# Editing a minibinder against UPF0102 protein X474_05150

The surface that the binder covers lies near the N-terminus of the target, the UPF0102 protein X474_05150 from Desulfarculaceae. It comprises a positively charged loop, a helix bearing both lysines and hydrophobic side chains, and the strand that follows.

Target sequence: MAGRIPQKRGTLAEKWVAAQLIKAGYTIEATNRRLGGGEIDIICLDGPVLVFLEVKSRSRNQYGLPEEAVDQHKRARLINAATAYLAQREGPVPLCRFDVAAVQMEQGRPQALRLIKDAFRPGD

Starting minibinder, 68 residues: DFEVFARIPANMSPEDVKEIMAMVVDRLRAENGDPDVYARMTRGRDENGDAYFRVRFYRRRDRRRRRR

Co-folded model of the target and the binder:
């Protein structure tokens, strides 16, 4: 079998977020891209802005942790992946943003989305 | 009737695309309170070689009536 390595399938939360983004007018450019030593859950366009989106899901039982923030090691991997993605992308480099999609899961199903725009910036 | 256009990179799983579009349709039904919203997806390739999926949403009352 000399075919391509199969594309990684998205999680339920990731697919659900993509659906919400499409409904909101975003354009999905890629999902589950692994490069530069990291992985980006969703890459999309918010108008002219290229968004690198991390999907974080939590159940109602996960109370007391305010961290919808991306930890420092994950930030580094996301920045490396985004940099590698931009190096491969044709055309002028767009304005970029790193967002978090916080998904409330109940009984294994996504229920609510909180989109945290500009959740972190490189060099913070 | 309305259309949603989604351009999807060629390397995205077709199965994931179908599931995502189904979620969009389900959400639109819930928001409208109308179970008669249906979606038809067609596939193609744009001039840049990227795959695209066109999704048309329509109500059952607007079904094609090609026969008598």
């Amino acid at each position: 079998m000399a075919g391509r390595i199969p594309q990684k399938r998205g999680t339920l939360a990731e697919k659900w977020v993509a659906a919400q983004l499409i409904k909101a007018g975003y354009t999905i450019e890629a999902t589950n891209r692994r490069l530069g030593g990291g992985e980006i859950d969703i890459i999309c366009l918010d108008g002219p802005v290229l968004v690198f989106l991390e999907v974080k899901s939590r159940s109602r039982n996960q109370y007391g942790l305010p961290e919808e923030a991306v930890d420092q090691h994950k930030r580094a991997r996301l920045i490396n992946a985004a940099t590698a993605y931009l190096a491969q992308r044709e055309g002028p480099v767009p304005l970029c943003r790193f967002d978090v999609a916080a998904v409330q899961m109940e009984q294994g199903r996504p229920q609510a989305l909180r989109l945290i725009k500009d959740a972190f910036r490189p060099g913070d | 009737d309305f259309e949603v256009f989604a351009r999807i990179p060629a390397n995205m799983s077709p199965e994931d695309v179908k599931e995502i579009m189904a979620m969009v349709v389900d959400r639109l039904r819930a928001e409208n309170g109308d179970p008669d919203v249906y979606a038809r997806m067609t596939r193609g390739r744009d001039e840049n070689g990227d795959a695209y999926f066109r999704v048309r949403f329509y109500r059952r009352r607007d079904r094609r009536r090609r026969r008598r």

All structures and binding outcomes described here are computed predictions, not measurements. The starting minibinder has no reliably predicted position on the target. Each design is made from the best one so far, called the current lead. Residues belong to the binder unless marked as the target's.

## V4H and D50R

The predicted interface with the target after V4H and D50R is more stable than at the start, and this design becomes the current lead. H4, in the first strand, grazes target K23, while R50, in the third strand, lies near the like charge of target R89. Neither contact readily explains the gain.

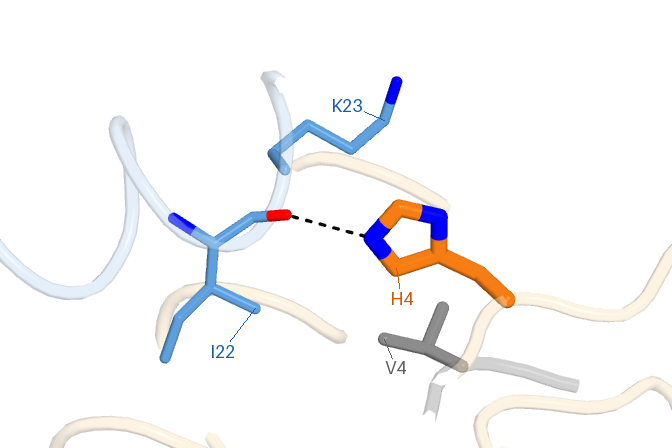
V4H is shown with target I22 and K23, with the old side chain in gray, the new one in orange and target residues in blue. Each close-up shows one of several predicted models, with close polar atoms joined by dashes; only those that persist from model to model count as bonds in the text.

## M23L

For the binder carrying M23L, the modelled association is disfavored relative to the current lead, so M23 stays. From the binder's helix, the methionine rests against target K15, W16 and A19. With leucine, the binder's placement becomes uncertain. A flexible, unbranched side chain probably fits this patch better than a branched one of similar hydrophobicity.

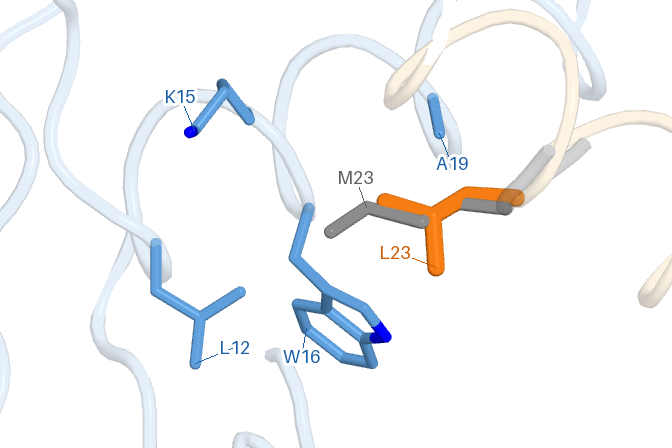
M23L is shown with target L12, K15, W16 and A19.

## M12V and S13P

When M12V and S13P are introduced into the current lead, predicted binding improves, and both are carried forward. They sit in the loop before the helix. V12 keeps the methionine's contact with target T31. P13 gives up the serine's backbone hydrogen bond to target Q7 but lies against both target Q7 and R9. Proline may also stiffen the loop, although the effects of the two edits cannot be separated.

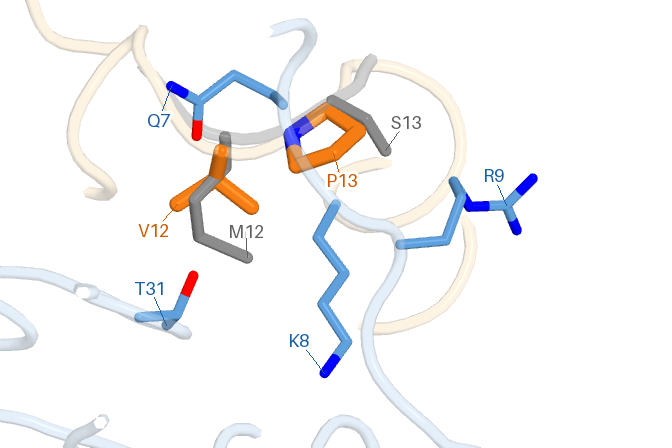
S13P and M12V are shown with target Q7, K8, R9 and T31.

## P13S, D16F and R50N

The interface after P13S, D16F and R50N is predicted to be far less stable, and the edits are discarded. In the current lead, helix residue D16 forms salt bridges with target R9 and K15 and a hydrogen bond to the backbone of target G10. P13 meets target Q7 and R9, while R50 only brushes target E90. The variant has no dependable placement. Phenylalanine cannot supply the aspartate's polar bonds, a likely but unisolated cause.

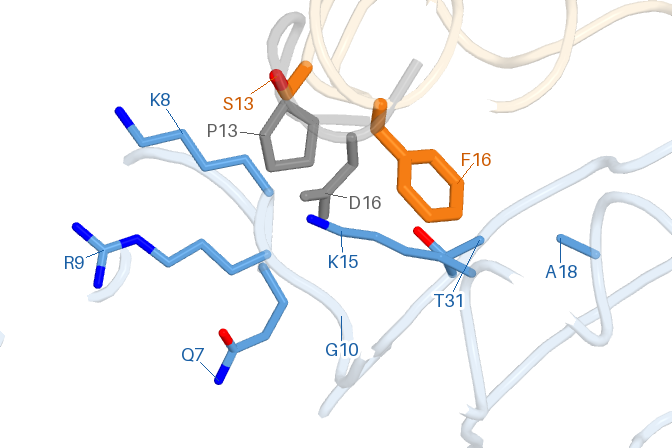
D16F and P13S are shown with target Q7, K8, R9, G10, K15, A18 and T31.

## R27A

For the binder carrying R27A, the computed association is favored, making it the current lead. This helix position loses its hydrogen bond to target Q20 but still touches target K23, and E31 now also packs against that lysine. Removing a long, positive side chain plausibly relieves repulsion and lets the glutamate approach.

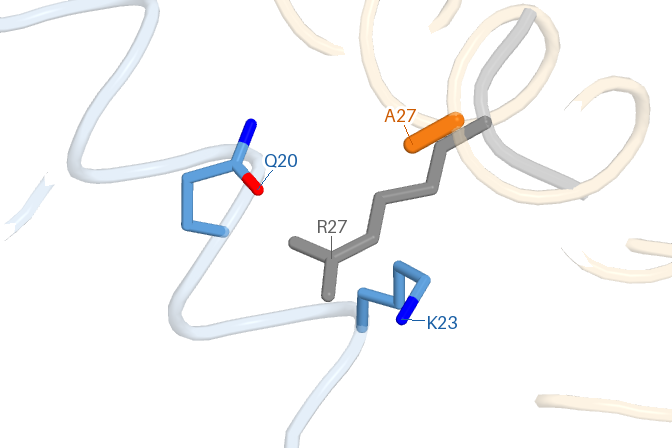
R27A is shown with target Q20 and K23.

## V12Q and F57A

When V12Q and F57A are introduced, predicted binding is greatly weakened, and neither is kept. Beforehand, V12 makes only light contact with target T31, while F57, in the third strand, presses against target I22. Afterwards, no reliable binding arrangement emerges. Removing the ring probably leaves a gap in the hydrophobic packing, though the polar glutamine may contribute.

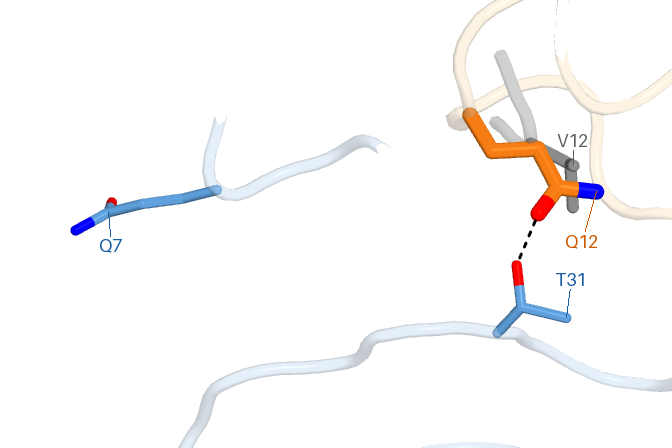
V12Q is shown with target Q7 and T31.

## H4F, A6K and E31V

The modelled interface after H4F, A6K and E31V is far less stable, so the current lead stands. There, H4 skims target K23, first-strand A6 sits against target I22, and E31 forms a salt bridge with target K23. The variant cannot be placed with confidence. It puts a long, charged side chain at a hydrophobic contact and removes the salt-bridging acid, either of which could be costly.

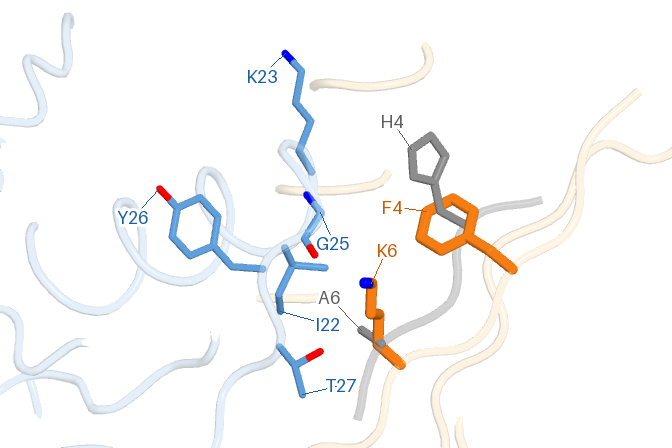
A6K and H4F are shown with target I22, K23, G25, Y26 and T27.

## E15K

For the binder carrying E15K, the predicted association is on par with the current lead, which is retained. Early in the helix, E15 scarcely reaches target R9. The lysine lies against that arginine despite their like charges. Added packing may offset the repulsion, or the position may simply matter little.

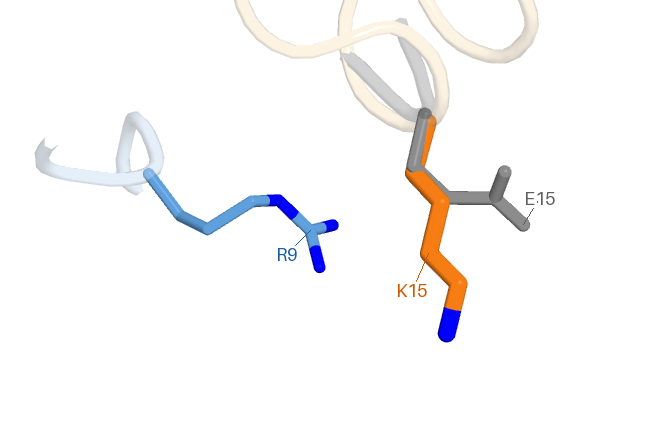
E15K is shown with target R9.

## P9M and V12S

When P9M and V12S are introduced, computed binding is sharply weakened, and both are dropped. P9, in the first strand, rests on target I28 and E29, and V12 lightly touches target T31. The variant has no well-defined position on the target. Methionine may be too long to fit beside the target strand, and serine removes nonpolar surface from the loop.

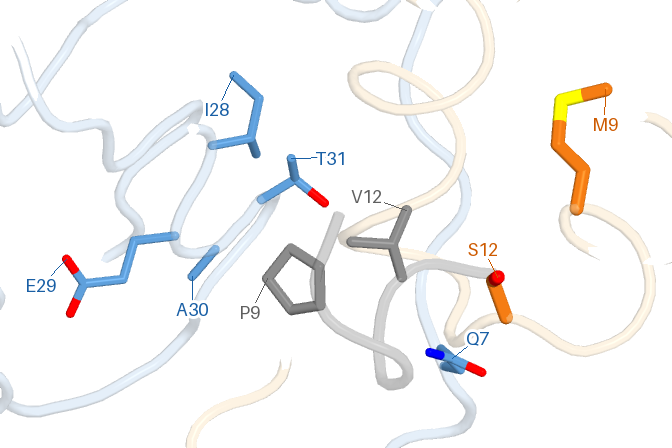
P9M and V12S, laid onto the earlier design's pose, are shown with target Q7, I28, E29, A30 and T31.

## N48S

The interface after N48S is expected to be about as stable as before, and the edit is not adopted. This loop position goes from a marginal contact with target E90 to a hydrogen bond. A peripheral bond may gain little because water can satisfy the same groups.

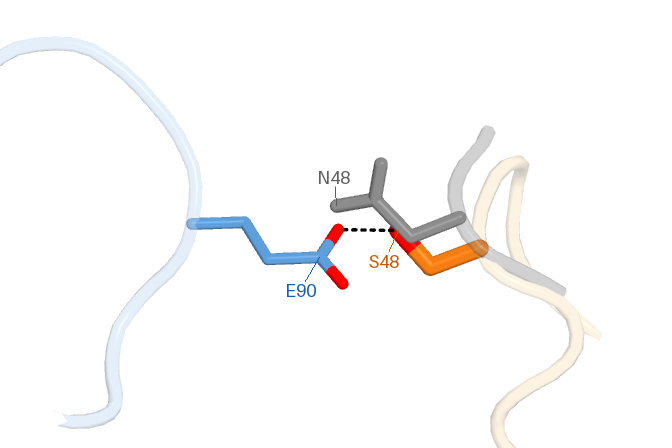
N48S is shown with target E90.

## A6F and E31Y

For the binder carrying A6F and E31Y, the modelled association is strongly disfavored relative to the current lead, which is kept. Aromatic rings replace the small side chain against target I22 and the acid paired with target K23, and the binder's placement becomes unreliable. Crowding and loss of the salt bridge are both plausible, but these two positions have again changed together.

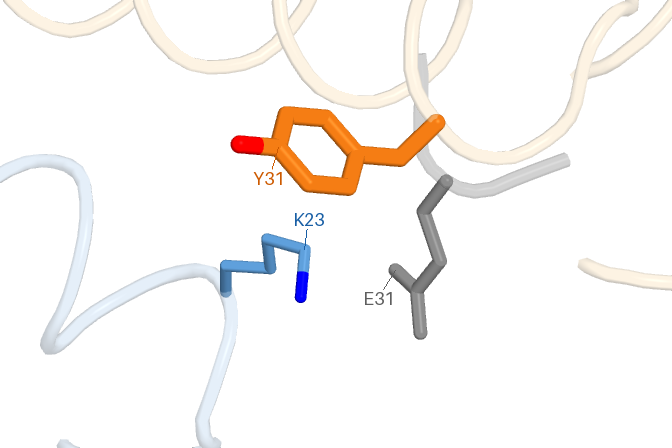
E31Y, laid onto the earlier design's pose, is shown with target K23.

## I8L and D16E

When I8L and D16E are introduced, predicted binding is weakened, and neither is retained. In the first strand, L8 keeps the contact with target I22 and adds target I28. E16 still lies against target R9 and K15 and bonds to the backbone of target G10, but both salt bridges disappear, as does the packing of P13 against target R9. This suggests that position 16 depends on side-chain length as well as charge, although I8L may share the cost.

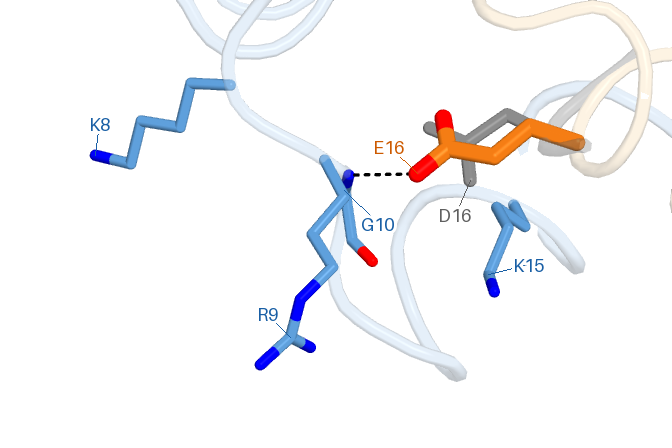
D16E is shown with target K8, R9, G10 and K15.

## P9S, G44R and V55L

The computed interface after P9S, G44R and V55L is more stable, and all three enter the current lead. Where proline only packed, S9 makes a backbone-to-backbone hydrogen bond with target I28 and also bonds to the backbone of target E29. R7 gains its own backbone pairing with target I28, I8 reaches the same residue, and V12 meets target A30. L28 and E31 lose their packing against target K23.

R44, in the second strand, makes no consistent target contact, and L55, in the third, only grazes target I22. P9S is therefore the likeliest contributor, though it is not tested alone. Serine has the backbone NH that proline lacks, which may let the binder and target strands pair.

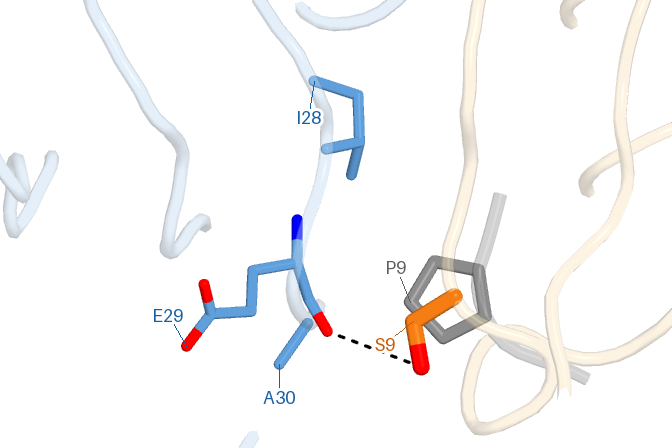
P9S is shown with target I28, E29 and A30.

## I8M and V12L

For the binder carrying I8M and V12L, the predicted association is disfavored, leaving the current lead in place. Position 8 still contacts target I22 and I28, position 12 still contacts target A30 and T31, and L28 regains its packing against target K23. These contacts do not explain the decline.

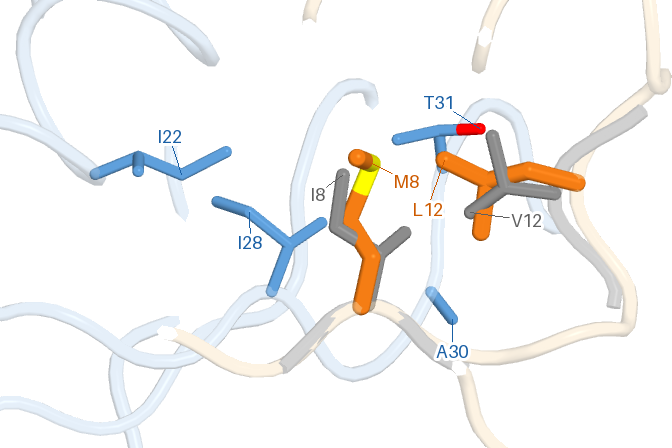
V12L and I8M are shown with target I22, I28, A30 and T31.

## E19Q and N48K

When E19Q and N48K are introduced, modelled binding is weakened, and the pair is set aside. Helix residue E19 forms salt bridges with target R9 and K15, whereas glutamine offers only a hydrogen bond and packing to target K15. Position 48 remains in marginal contact with target E90, so the lost negative charge is the more likely cause.

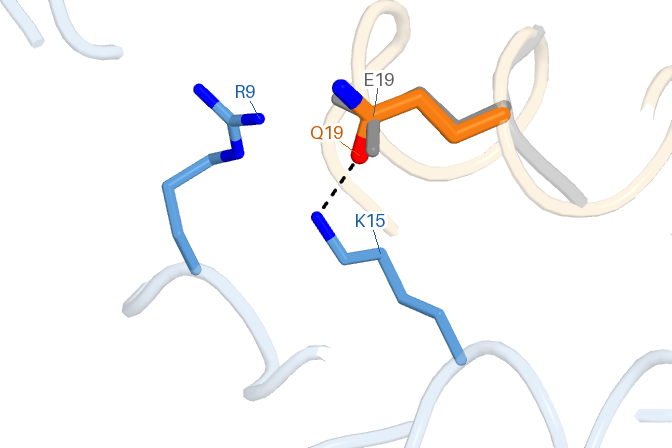
E19Q is shown with target R9 and K15.

## S9A and L28S

The interface after S9A and L28S is predicted to be far less stable, and both are rejected. A9 preserves the backbone pairing with target I28 but loses the hydrogen bond to the backbone of target E29. In the helix, S28 loses the leucine's light contact with target K23. R50 also bonds to the backbone of target E90 and approaches the like-charged target R89. The serine hydroxyl at position 9 may matter, and so may the leucine's support of the binder's own fold.

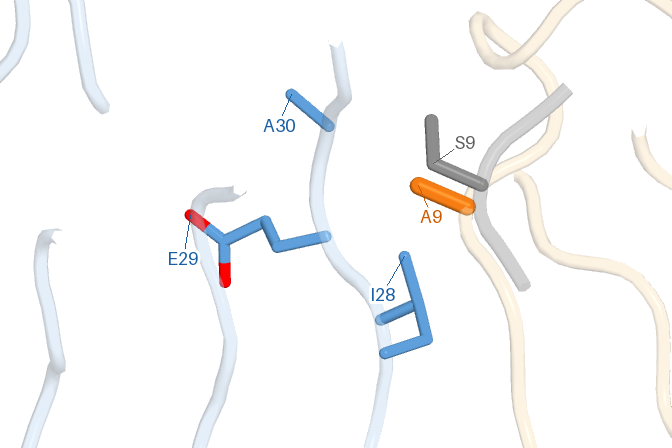
S9A is shown with target I28, E29 and A30.

## A6G and V24A

For the binder carrying A6G and V24A, the computed association is favored over the current lead, and both are carried forward. G6 now only brushes target I22, while helix residue A24 leaves that isoleucine but stays against target A19. M23 loses its contact with target A19. In exchange, H4 bonds to the backbone of target K23, and both H4 and L28 pack against that lysine. The smaller side chains may allow the binder to settle closer to the end of the target helix.

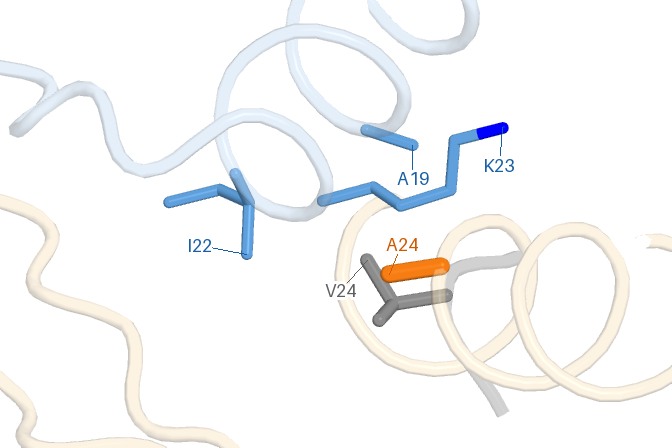
V24A is shown with target A19, I22 and K23.

## V12L, P13K and A24L

When V12L, P13K and A24L are introduced, predicted binding is greatly weakened, and none is kept. In the current lead, V12 meets target A30 and T31, P13 meets target Q7 and R9, and A24 meets target A19. The variant lacks a reliable placement. The lysine may be repelled by target R9, and the leucines may crowd their sites.

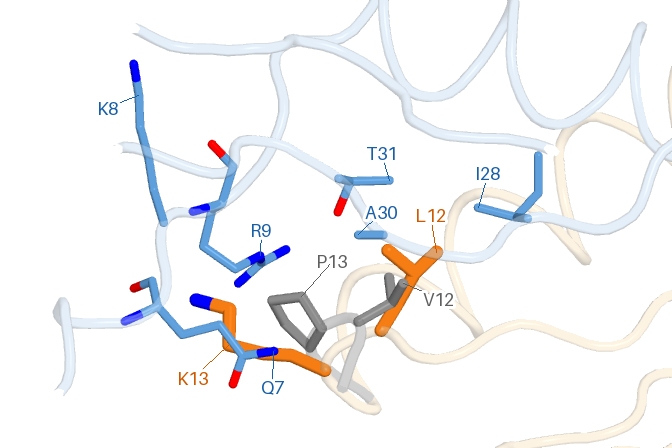
V12L and P13K, laid onto the earlier design's pose, are shown with target Q7, K8, R9, I28, A30 and T31.

## The combined edits

The best design overall is the one produced by A6G and V24A, which also carries V4H, P9S, M12V, S13P, R27A, G44R, D50R and V55L. Its predicted binding is far better than that of the starting minibinder, and its interface is modelled with confidence.

Final sequence: DFEHFGRISANVPPEDVKEIMAMAVDALRAENGDPDVYARMTRRRDENGRAYFRLRFYRRRDRRRRRR

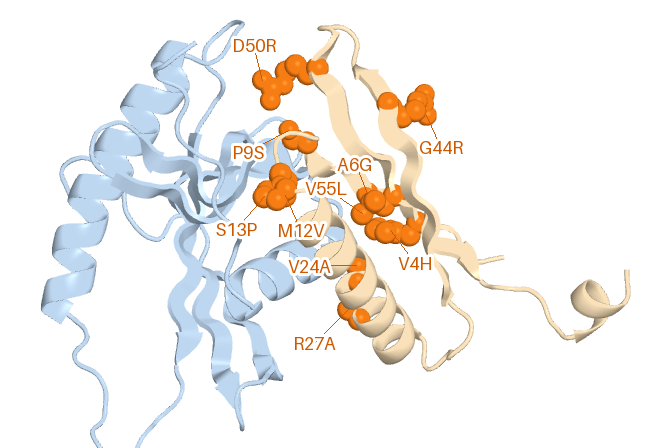
The whole final complex is shown with the target in pale blue, the binder in pale orange and the side chains that differ from the start as orange spheres.

## What the target wants from a binder

The predictions favor acidic side chains opposite the target's basic ones: D16 and E19 against target R9 and K15, and E31 against target K23, with alanine preferred to arginine at nearby position 27. They also favor a first strand that pairs with the backbone of target I28 through R7 and S9, followed by a loop with compact, nonpolar V12 and P13.

Along the target helix, the favored design places I20 against target K15, A18 and A19, M23 against target K15 and W16, I8 and F57 against target I22, and H4 and L28 against target K23. Positions 6 and 24 appear best kept small. The single edits at positions 15 and 48 make little predicted difference.

The predictions argue against neutralizing the salt-bridging acids, lengthening D16, replacing M23 with leucine, trimming L28 or F57, or adding bulk at positions 6, 9, 12 and 24. Of these warnings, only the one about M23 rests on an isolated edit. The others are inferred from edits made in combination.